Tuning a nanobody against a Dreissena polymorpha RING-type E3 ubiquitin transferase

The surface that the binder covers brings together a loop near the start of the target chain, a bit of strand and several helical stretches. It belongs to a RING-type E3 ubiquitin transferase from Dreissena polymorpha, and the sequence may represent just one domain of that protein.

Target sequence: MSASTSRQDLCPICKEEIEISKNNWVAIQWKGVKGINEASVKRKDNLVIEAGTKVHKKCRQHYTNDKSIKSYVEKQSCSSVQKRTTRQSS

The binder is a 125-residue nanobody, whose three variable loops are CDR1, CDR2 and CDR3.

Starting sequence: QVQLVESGGGLVQTGGSLRLSCAASGRSLIDYRIGWFRQAPGKEREFVSSINVLLGSTFYANSVKGRFTISRDNAKNTVYLQMNSLKAEDTAVYYCAARDPYGAGPGRPEAYDYWGQGTQVTVSS

Structure prediction before any mutation:
């Protein structure tokens, strides 16, 4: 394995870099893992994290917020049910 | 269902400045990444800049770094593109677009679900 490995502190929610020196991130502990994984199940977006994962504080808050989840799910439901009229059979 | 309206385009001399606005209705922009794209006649639509409205993080195409600044005003549900040091090459129709904020970087036009109708920017000498 080569020694030219990049830094990889990426927030798994937004996929943007976490700058360690800033005070805008948190390493998620077990309660936070449960909350994020529950939000992912509601969102059906396949996000799974483990304890110790770094996330932006704002991303965690927005991702697990009930209004934000409802809004996301409503967009997905509308797209899957009502907007398929132009899709051709395969 | 967010609706986006661009404004602020016009005619400006080389070296001048314009500020474009992307006003949103129907949904709060906090739930989106907002991008600016531009299209000159006969060319493909190209990425200019984007902002993750929740985080405030910004991205710029290399051709506009140092000259353009993307920003937001959450109270007005609006994203801005401040364009300074304009060049003839910046002449294009500018579009704002919205996508889900979760996912990879500034993205390609195909990743954006909602688009405005565009505003013309013309830079003359």

All structures and binding effects here are computed, and only experiments could confirm them. Residues are numbered sequentially along each chain, not by an antibody scheme. Each design mutates the running best, initially the starting nanobody, which the model cannot place on the target with confidence.

The first design, G103S+R108E, ranks about the same as the start. It adds a hydroxyl to CDR3 and reverses a charge in that loop. The placement remains uncertain, so there are no contacts to interpret, and the start stays the running best.

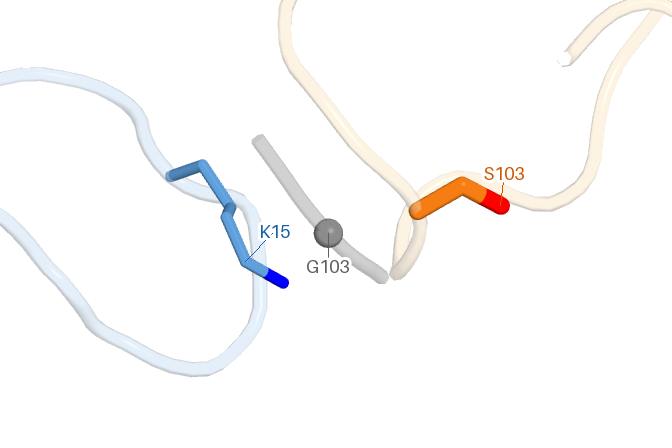
G103S near the target's K15, with the old binder laid onto the new pose, the old side chain in gray, the new one in orange and target residues in blue. Dashes in these pictures mark polar contacts in a single prediction; some don't hold up in repeat predictions, and the text doesn't count them.

L54V+A104K is predicted to be neutral. In CDR2, the smaller V54 rests against the target's K58 and H62, while K104 in CDR3 finds no lasting partner. These contacts bring no advantage in the ranking, and neither mutation is kept.

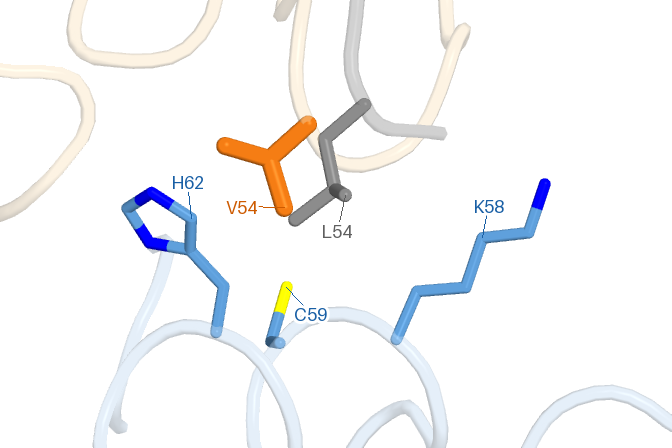
L54V with the target's K58, C59 and H62.

R27Y+Y32F+P101V ranks far better and becomes the running best. A defined pose now appears, with Y27 and F32 of CDR1 both against the target's K75, and V101 of CDR3 grazing the target's H62. Aromatic rings suit the long hydrocarbon stem of a lysine, and removing the arginine may spare a repulsion with its tip. Losing the proline could also let CDR3 rearrange, so the credit belongs to the group.

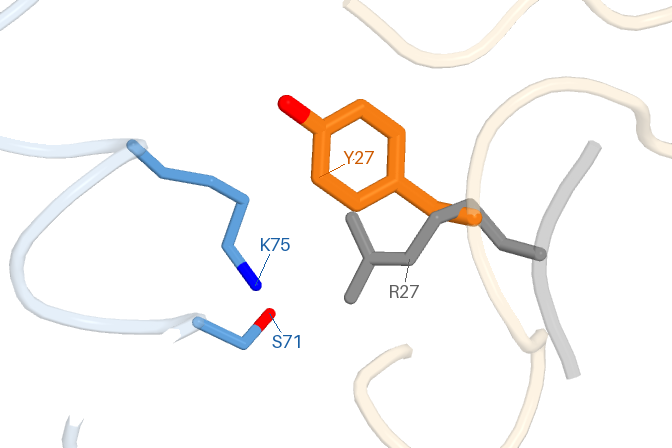
R27Y with the target's S71 and K75.

With Y27H+L54A, the nanobody is much less likely to bind, by the model. Y27 had lain against the target's K75, and L54 across its K58, C59 and H62. Both replacements offer less nonpolar surface, which may be why a reliable pose no longer forms.

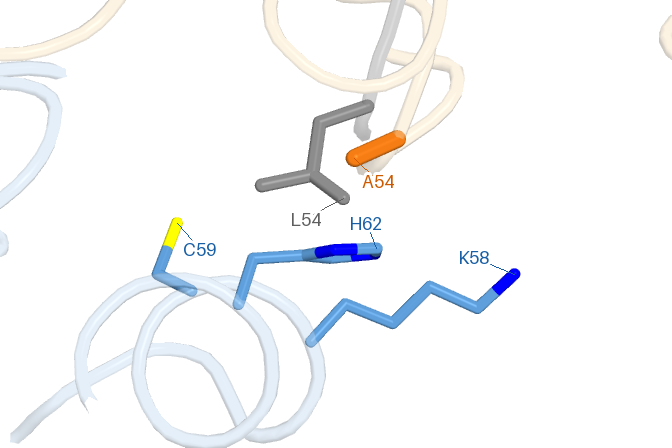
L54A with the target's K58, C59 and H62.

Y27F+R33E is strongly disfavored by the calculation, and the placement becomes uncertain. F27 keeps a ring that could still meet the target's K75. The binder's R33, however, had formed a salt bridge with the target's E16, and glutamate would set one acid against another. That reversal in CDR1 is the likelier cause, though it is not tested alone.

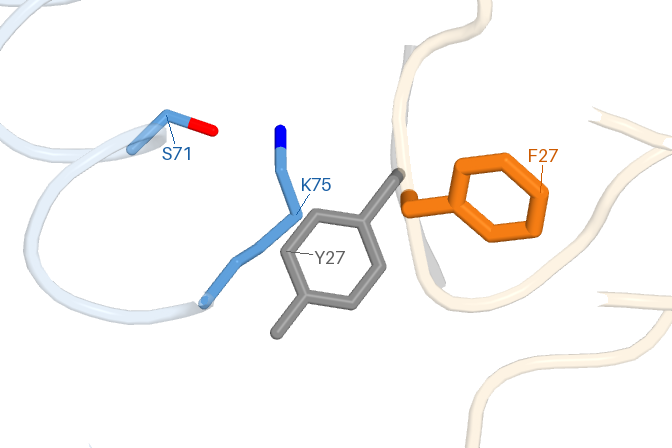
Y27F laid onto the earlier design's pose, with the target's S71 and K75.

L55N+D100G+G103A is expected to hurt badly. In the running best, L55 of CDR2 covers the target's H56 and C59, while in CDR3, D100 leans on the target's Y72 and G103 brushes its C14. The mutations make one contact polar, strip the side chain from another and add a methyl near the target's loop. Any of these could explain why the pose dissolves.

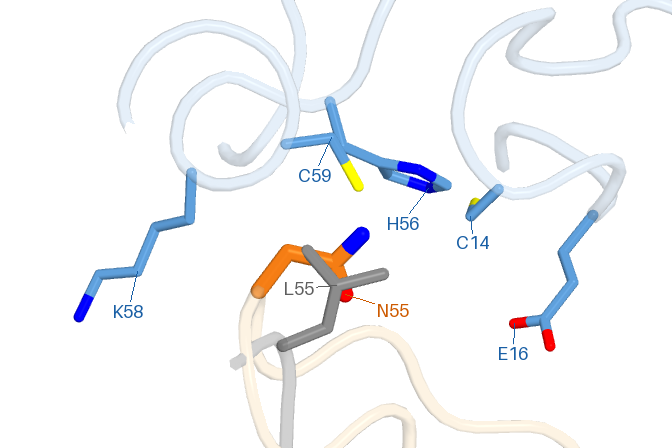
L55N with the target's C14, E16, H56, K58 and C59.

L54M+Y102S+G103E ranks far worse, with no dependable placement. Y102 of CDR3 had touched the target's I13, C14, H62 and Y63, hydrogen bonding to H62 and to the Y63 backbone. Serine may be too small to hold this patch, but the flexible methionine at 54 and the acid replacing G103 could also contribute.

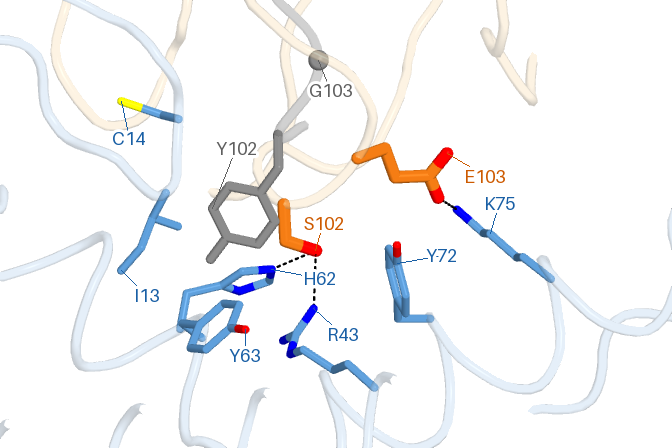
Y102S and G103E with target residues including I13, C14, H62 and Y63.

Y27R+F32Y+G56D is predicted to be harmful. R27 gives up contact with the target's K75 and hydrogen bonds to its S71, Y32 stays against K75, and the binder's D56 in CDR2 finds no stable partner. The binder's D100 gains a salt bridge with K75, and its framework R72 no longer sits near the like charge of the target's K58. These apparent gains seem not to offset losing the ring at 27 and the contact between the binder's Y102 and the target's C14.

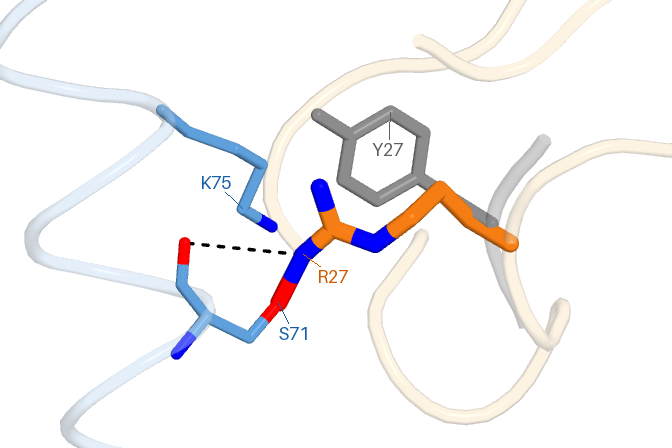
Y27R with the target's S71 and K75.

For N52Y+Y102A, the calculation is heavily unfavorable. N52 of CDR2 had nestled against the target's E16 and hydrogen bonded to it, while Y102 covered the patch around the target's I13 and Y63. A compact amide becomes a bulky ring and a ring becomes a methyl, disturbing both sites at once. The model can no longer settle on a pose.

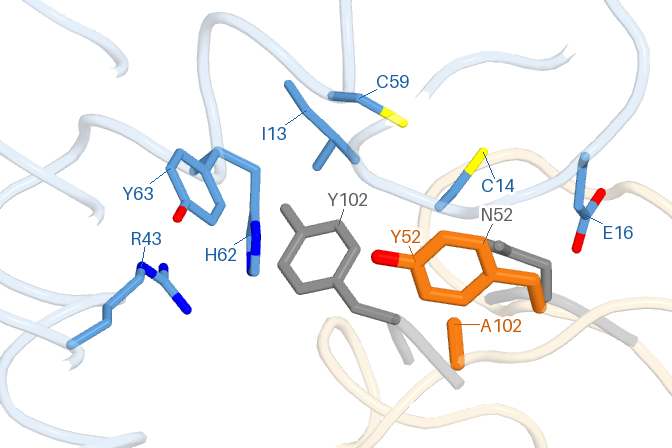
Y102A and N52Y laid onto the earlier design's pose, with target residues including I13, E16, H62 and Y63.

L54A+S57A+G103R makes binding far less likely in the model, and the pose is lost. In CDR2, A54 has little reach toward the target's K58, C59 and H62, and A57 lacks the hydroxyl that bonded to the target's E16. Arginine at 103 also puts a large side chain where glycine skimmed the target's C14. The three effects cannot be separated.

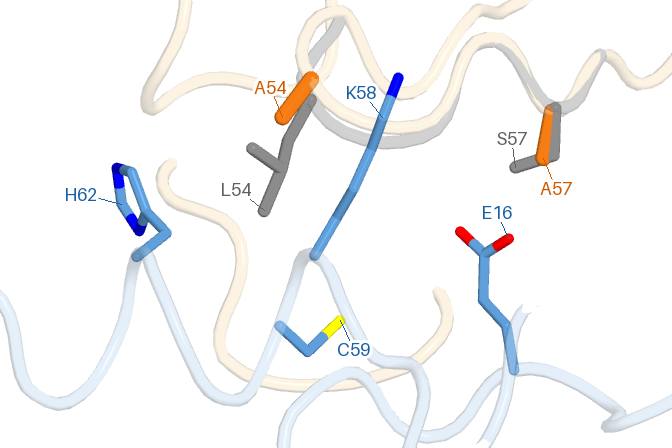
L54A and S57A laid onto the earlier design's pose, with the target's E16, K58, C59 and H62.

N52Y+A104Y ranks worse. Y52 spreads over the target's C14, E16 and C59, and Y104 touches the target's K15 as alanine did. The binder's R33 gains a hydrogen bond to the C14 backbone, but positions 52 and 57 both lose theirs to E16. Broader packing appears to be a poor trade for the polar contacts around this acid.

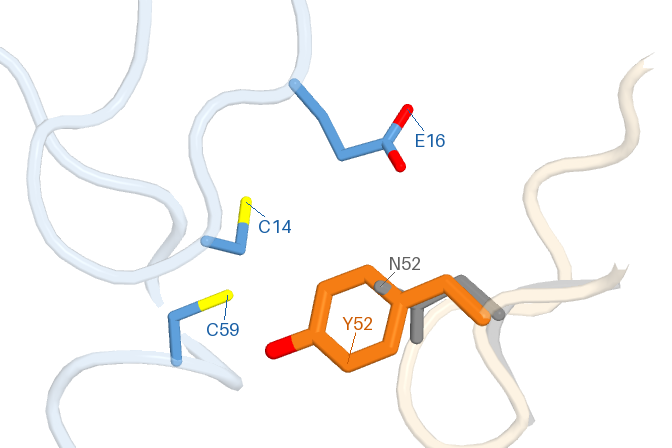
N52Y with the target's C14, E16 and C59.

F32Y+N52D is disfavored by the calculation. Y32 adds a hydrogen bond to the target's K75, but D52 leaves the target's E16, plausibly through charge repulsion, and bonds to its H62 instead. The pose shifts: the binder's R33 loses its salt bridge with E16, and its D31 trades the target's S71 for S68. The binder's L54 moves from the target's K58 to N65, and its L55 picks up the target's Q61. The new contacts apparently do not replace the old ones.

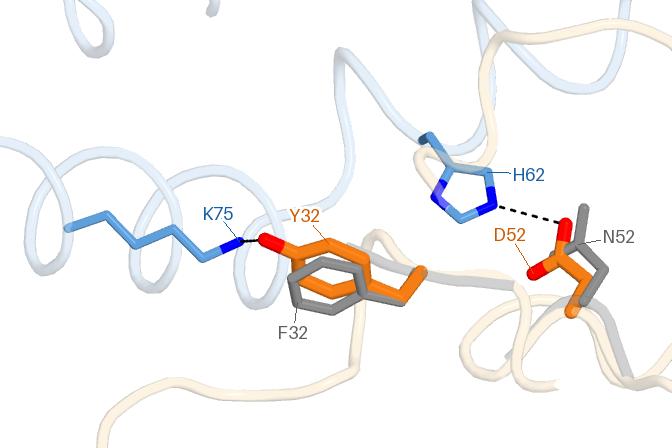
N52D and F32Y with the target's H62 and K75, the old binder laid onto the new pose.

D100I+A104W is predicted to be very harmful. D100 had rested on the target's Y72, and A104 on its K15. Both CDR3 positions become bulkier and more hydrophobic, and no trustworthy pose remains. Crowding or the loss of the acid could be responsible.

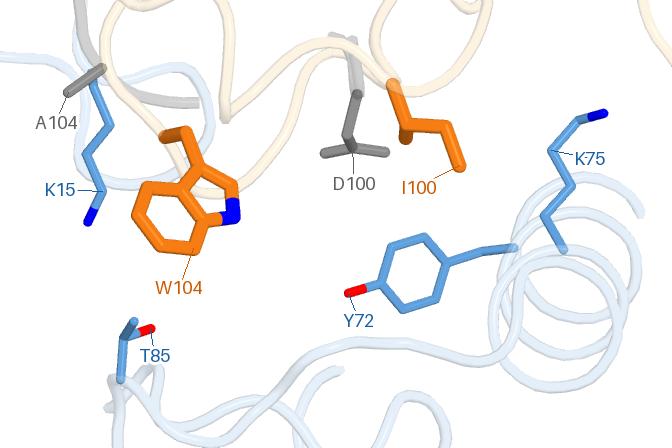
A104W and D100I with the target's K15, Y72, K75 and T85.

R99L+P106R is expected to help, and it becomes the running best. Neither CDR3 position holds a steady contact with the target before or after, so direct contacts do not explain the gain. Elsewhere, the binder's Y27 reaches the target's S71, R33 bonds to the target's C14 backbone and Y102 meets the target's C59, while A104 leaves the target's K15. The pair may act by reshaping the loop.

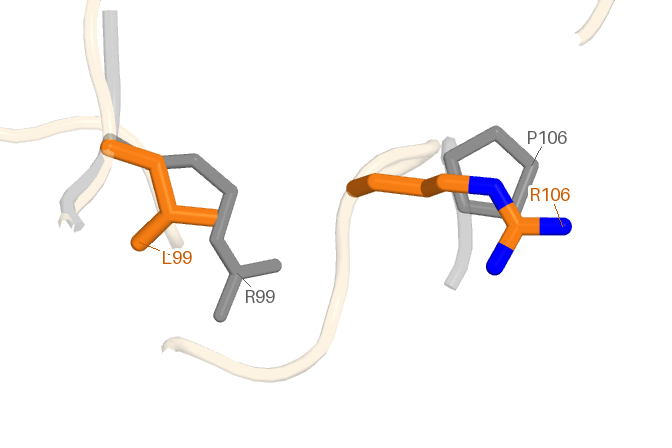
R99L and P106R, with no target residue close enough to be drawn.

R33K+Y102T ranks better and takes over as the running best. K33 preserves the arginine's salt bridge and packing with the target's E16, and its bond to the C14 backbone. T102 keeps the target's I13 and Y63, gives up the tyrosine's other contacts, and hydrogen bonds through its backbone to the target's K15. The binder's A104 regains K15, and its L55 reaches the target's K58. A ring is evidently not required at 102 here, and threonine's branch may supply packing that serine and alanine could not, although those came with other mutations.

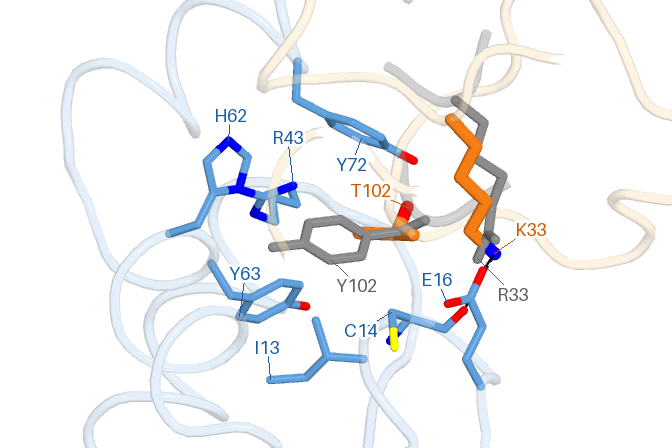
Y102T and R33K with target residues including I13, C14, E16, H62 and Y63.

D100L+R106Y is strongly disfavored by the model. L100 still lies against the target's Y72, Y106 loses the arginine's faint contact with the target's E16, and the binder's D31 loses its hydrogen bond to the target's S71. Every design that replaces D100 ranks far worse, which suggests that an acid near the target's K75 matters, though this position never changes alone.

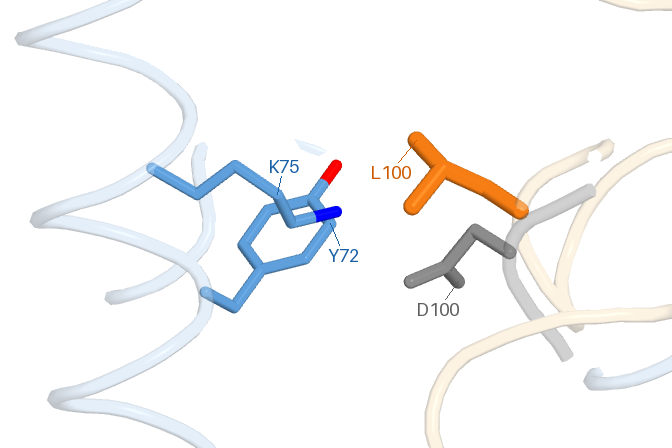
D100L with the target's Y72 and K75.

With D31Q+L54Y+V101I, binding is predicted to be much less likely. D31 of CDR1 had hydrogen bonded to the target's H62 and S71, L54 had covered its K58, C59 and H62, and V101 had grazed its I13, C14 and H62. All three side chains grow around the same histidine, so crowding may be why the placement turns uncertain.

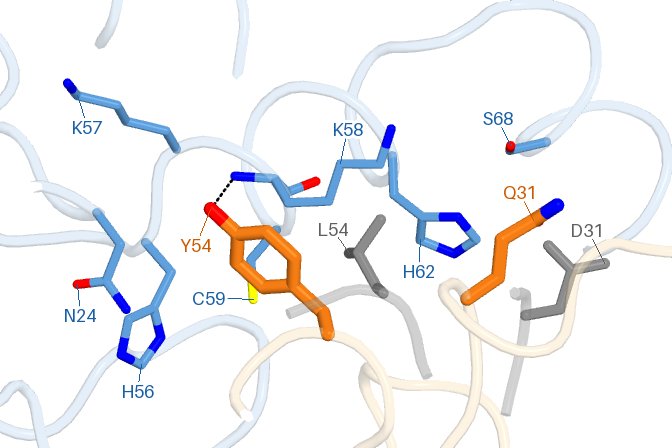
L54Y and D31Q with target residues including H56, K58, C59, H62 and S68.

Y27R+F32Y+K33R, which restores the starting CDR1, ranks far worse. R27 bonds to the target's S71, but neither it nor Y32 holds the target's K75. R33 retains the salt bridge with the target's E16, while the binder's T102 loses the target's I13 and Y63. New packing by the binder's D31 and V101 on the target's H62, and by its D113 on K75, seems not to compensate. Since arginine at 33 served in earlier running bests, the changes at 27 and 32 are the stronger suspects.

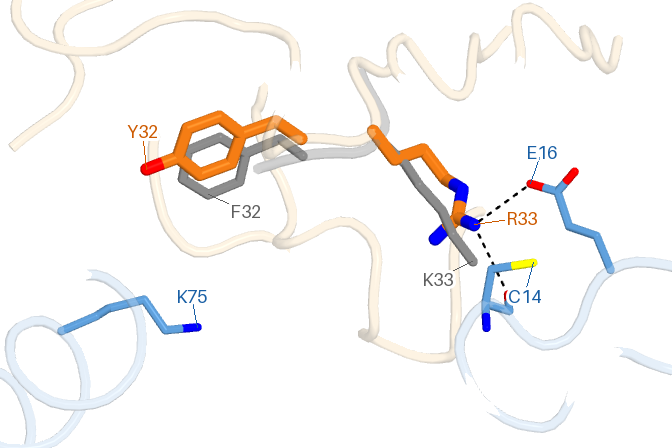
K33R and F32Y with the target's C14, E16 and K75.

N52K+A104E is expected to hurt considerably. K52 touches the target's C14 and forms a salt bridge with its E16, while E104 lies against the target's K15 without forming one. The binder's S57 loses its hydrogen bond to E16, and its L55 slips off the target's C59. Like tyrosine, lysine at 52 may displace its neighbors, so pairing opposite charges is no guarantee of a gain.

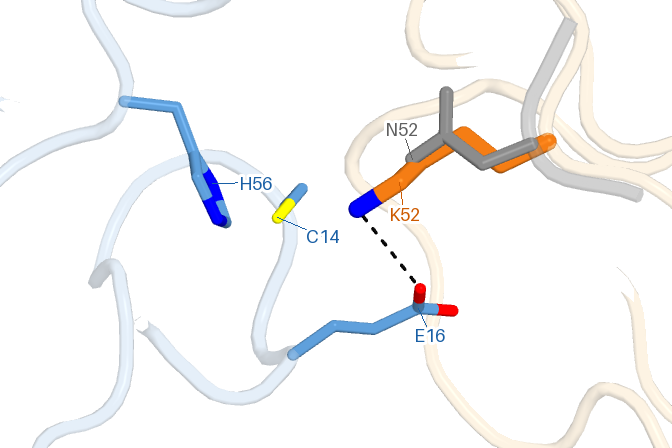
N52K with the target's C14, E16 and H56.

The best design overall carries R27Y+Y32F+R33K+R99L+P101V+Y102T+P106R. It ranks far better than the start and has a confidently predicted interface.

Final sequence: QVQLVESGGGLVQTGGSLRLSCAASGYSLIDFKIGWFRQAPGKEREFVSSINVLLGSTFYANSVKGRFTISRDNAKNTVYLQMNSLKAEDTAVYYCAALDVTGAGRGRPEAYDYWGQGTQVTVSS

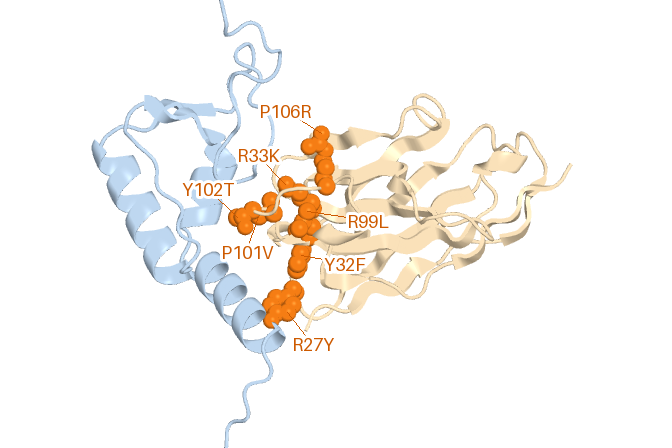
The whole final complex, with the target in pale blue, the binder in pale orange and the side chains that differ from the start as orange spheres.

Around the target's E16, the predictions favor a positive side chain at binder position 33, compact hydrogen bond donors at N52 and S57, and packing from the binder's F59. Against the target's K75 they favor the rings of Y27 and F32. The binder's D31 bonds to the target's H62 and S71, and its D100 rests on the target's Y72. The leucines at binder positions 54 and 55 cover the target's H56, K58, C59 and H62. In CDR3, the preferred design sets threonine at 102 against the target's I13 and Y63, and a small A104 against its K15, with L99 and R106 perhaps helping indirectly.

The predictions argue against acids at binder positions 33 or 52, large side chains at 52, arginine at 27, alanine at 54, serine or alanine at 102, and replacing D100 or G103. Because every design combines mutations, these are tendencies rather than isolated effects. Overall, the model favors polar partners closely fitted to the target's E16, with nonpolar packing along its helical surface.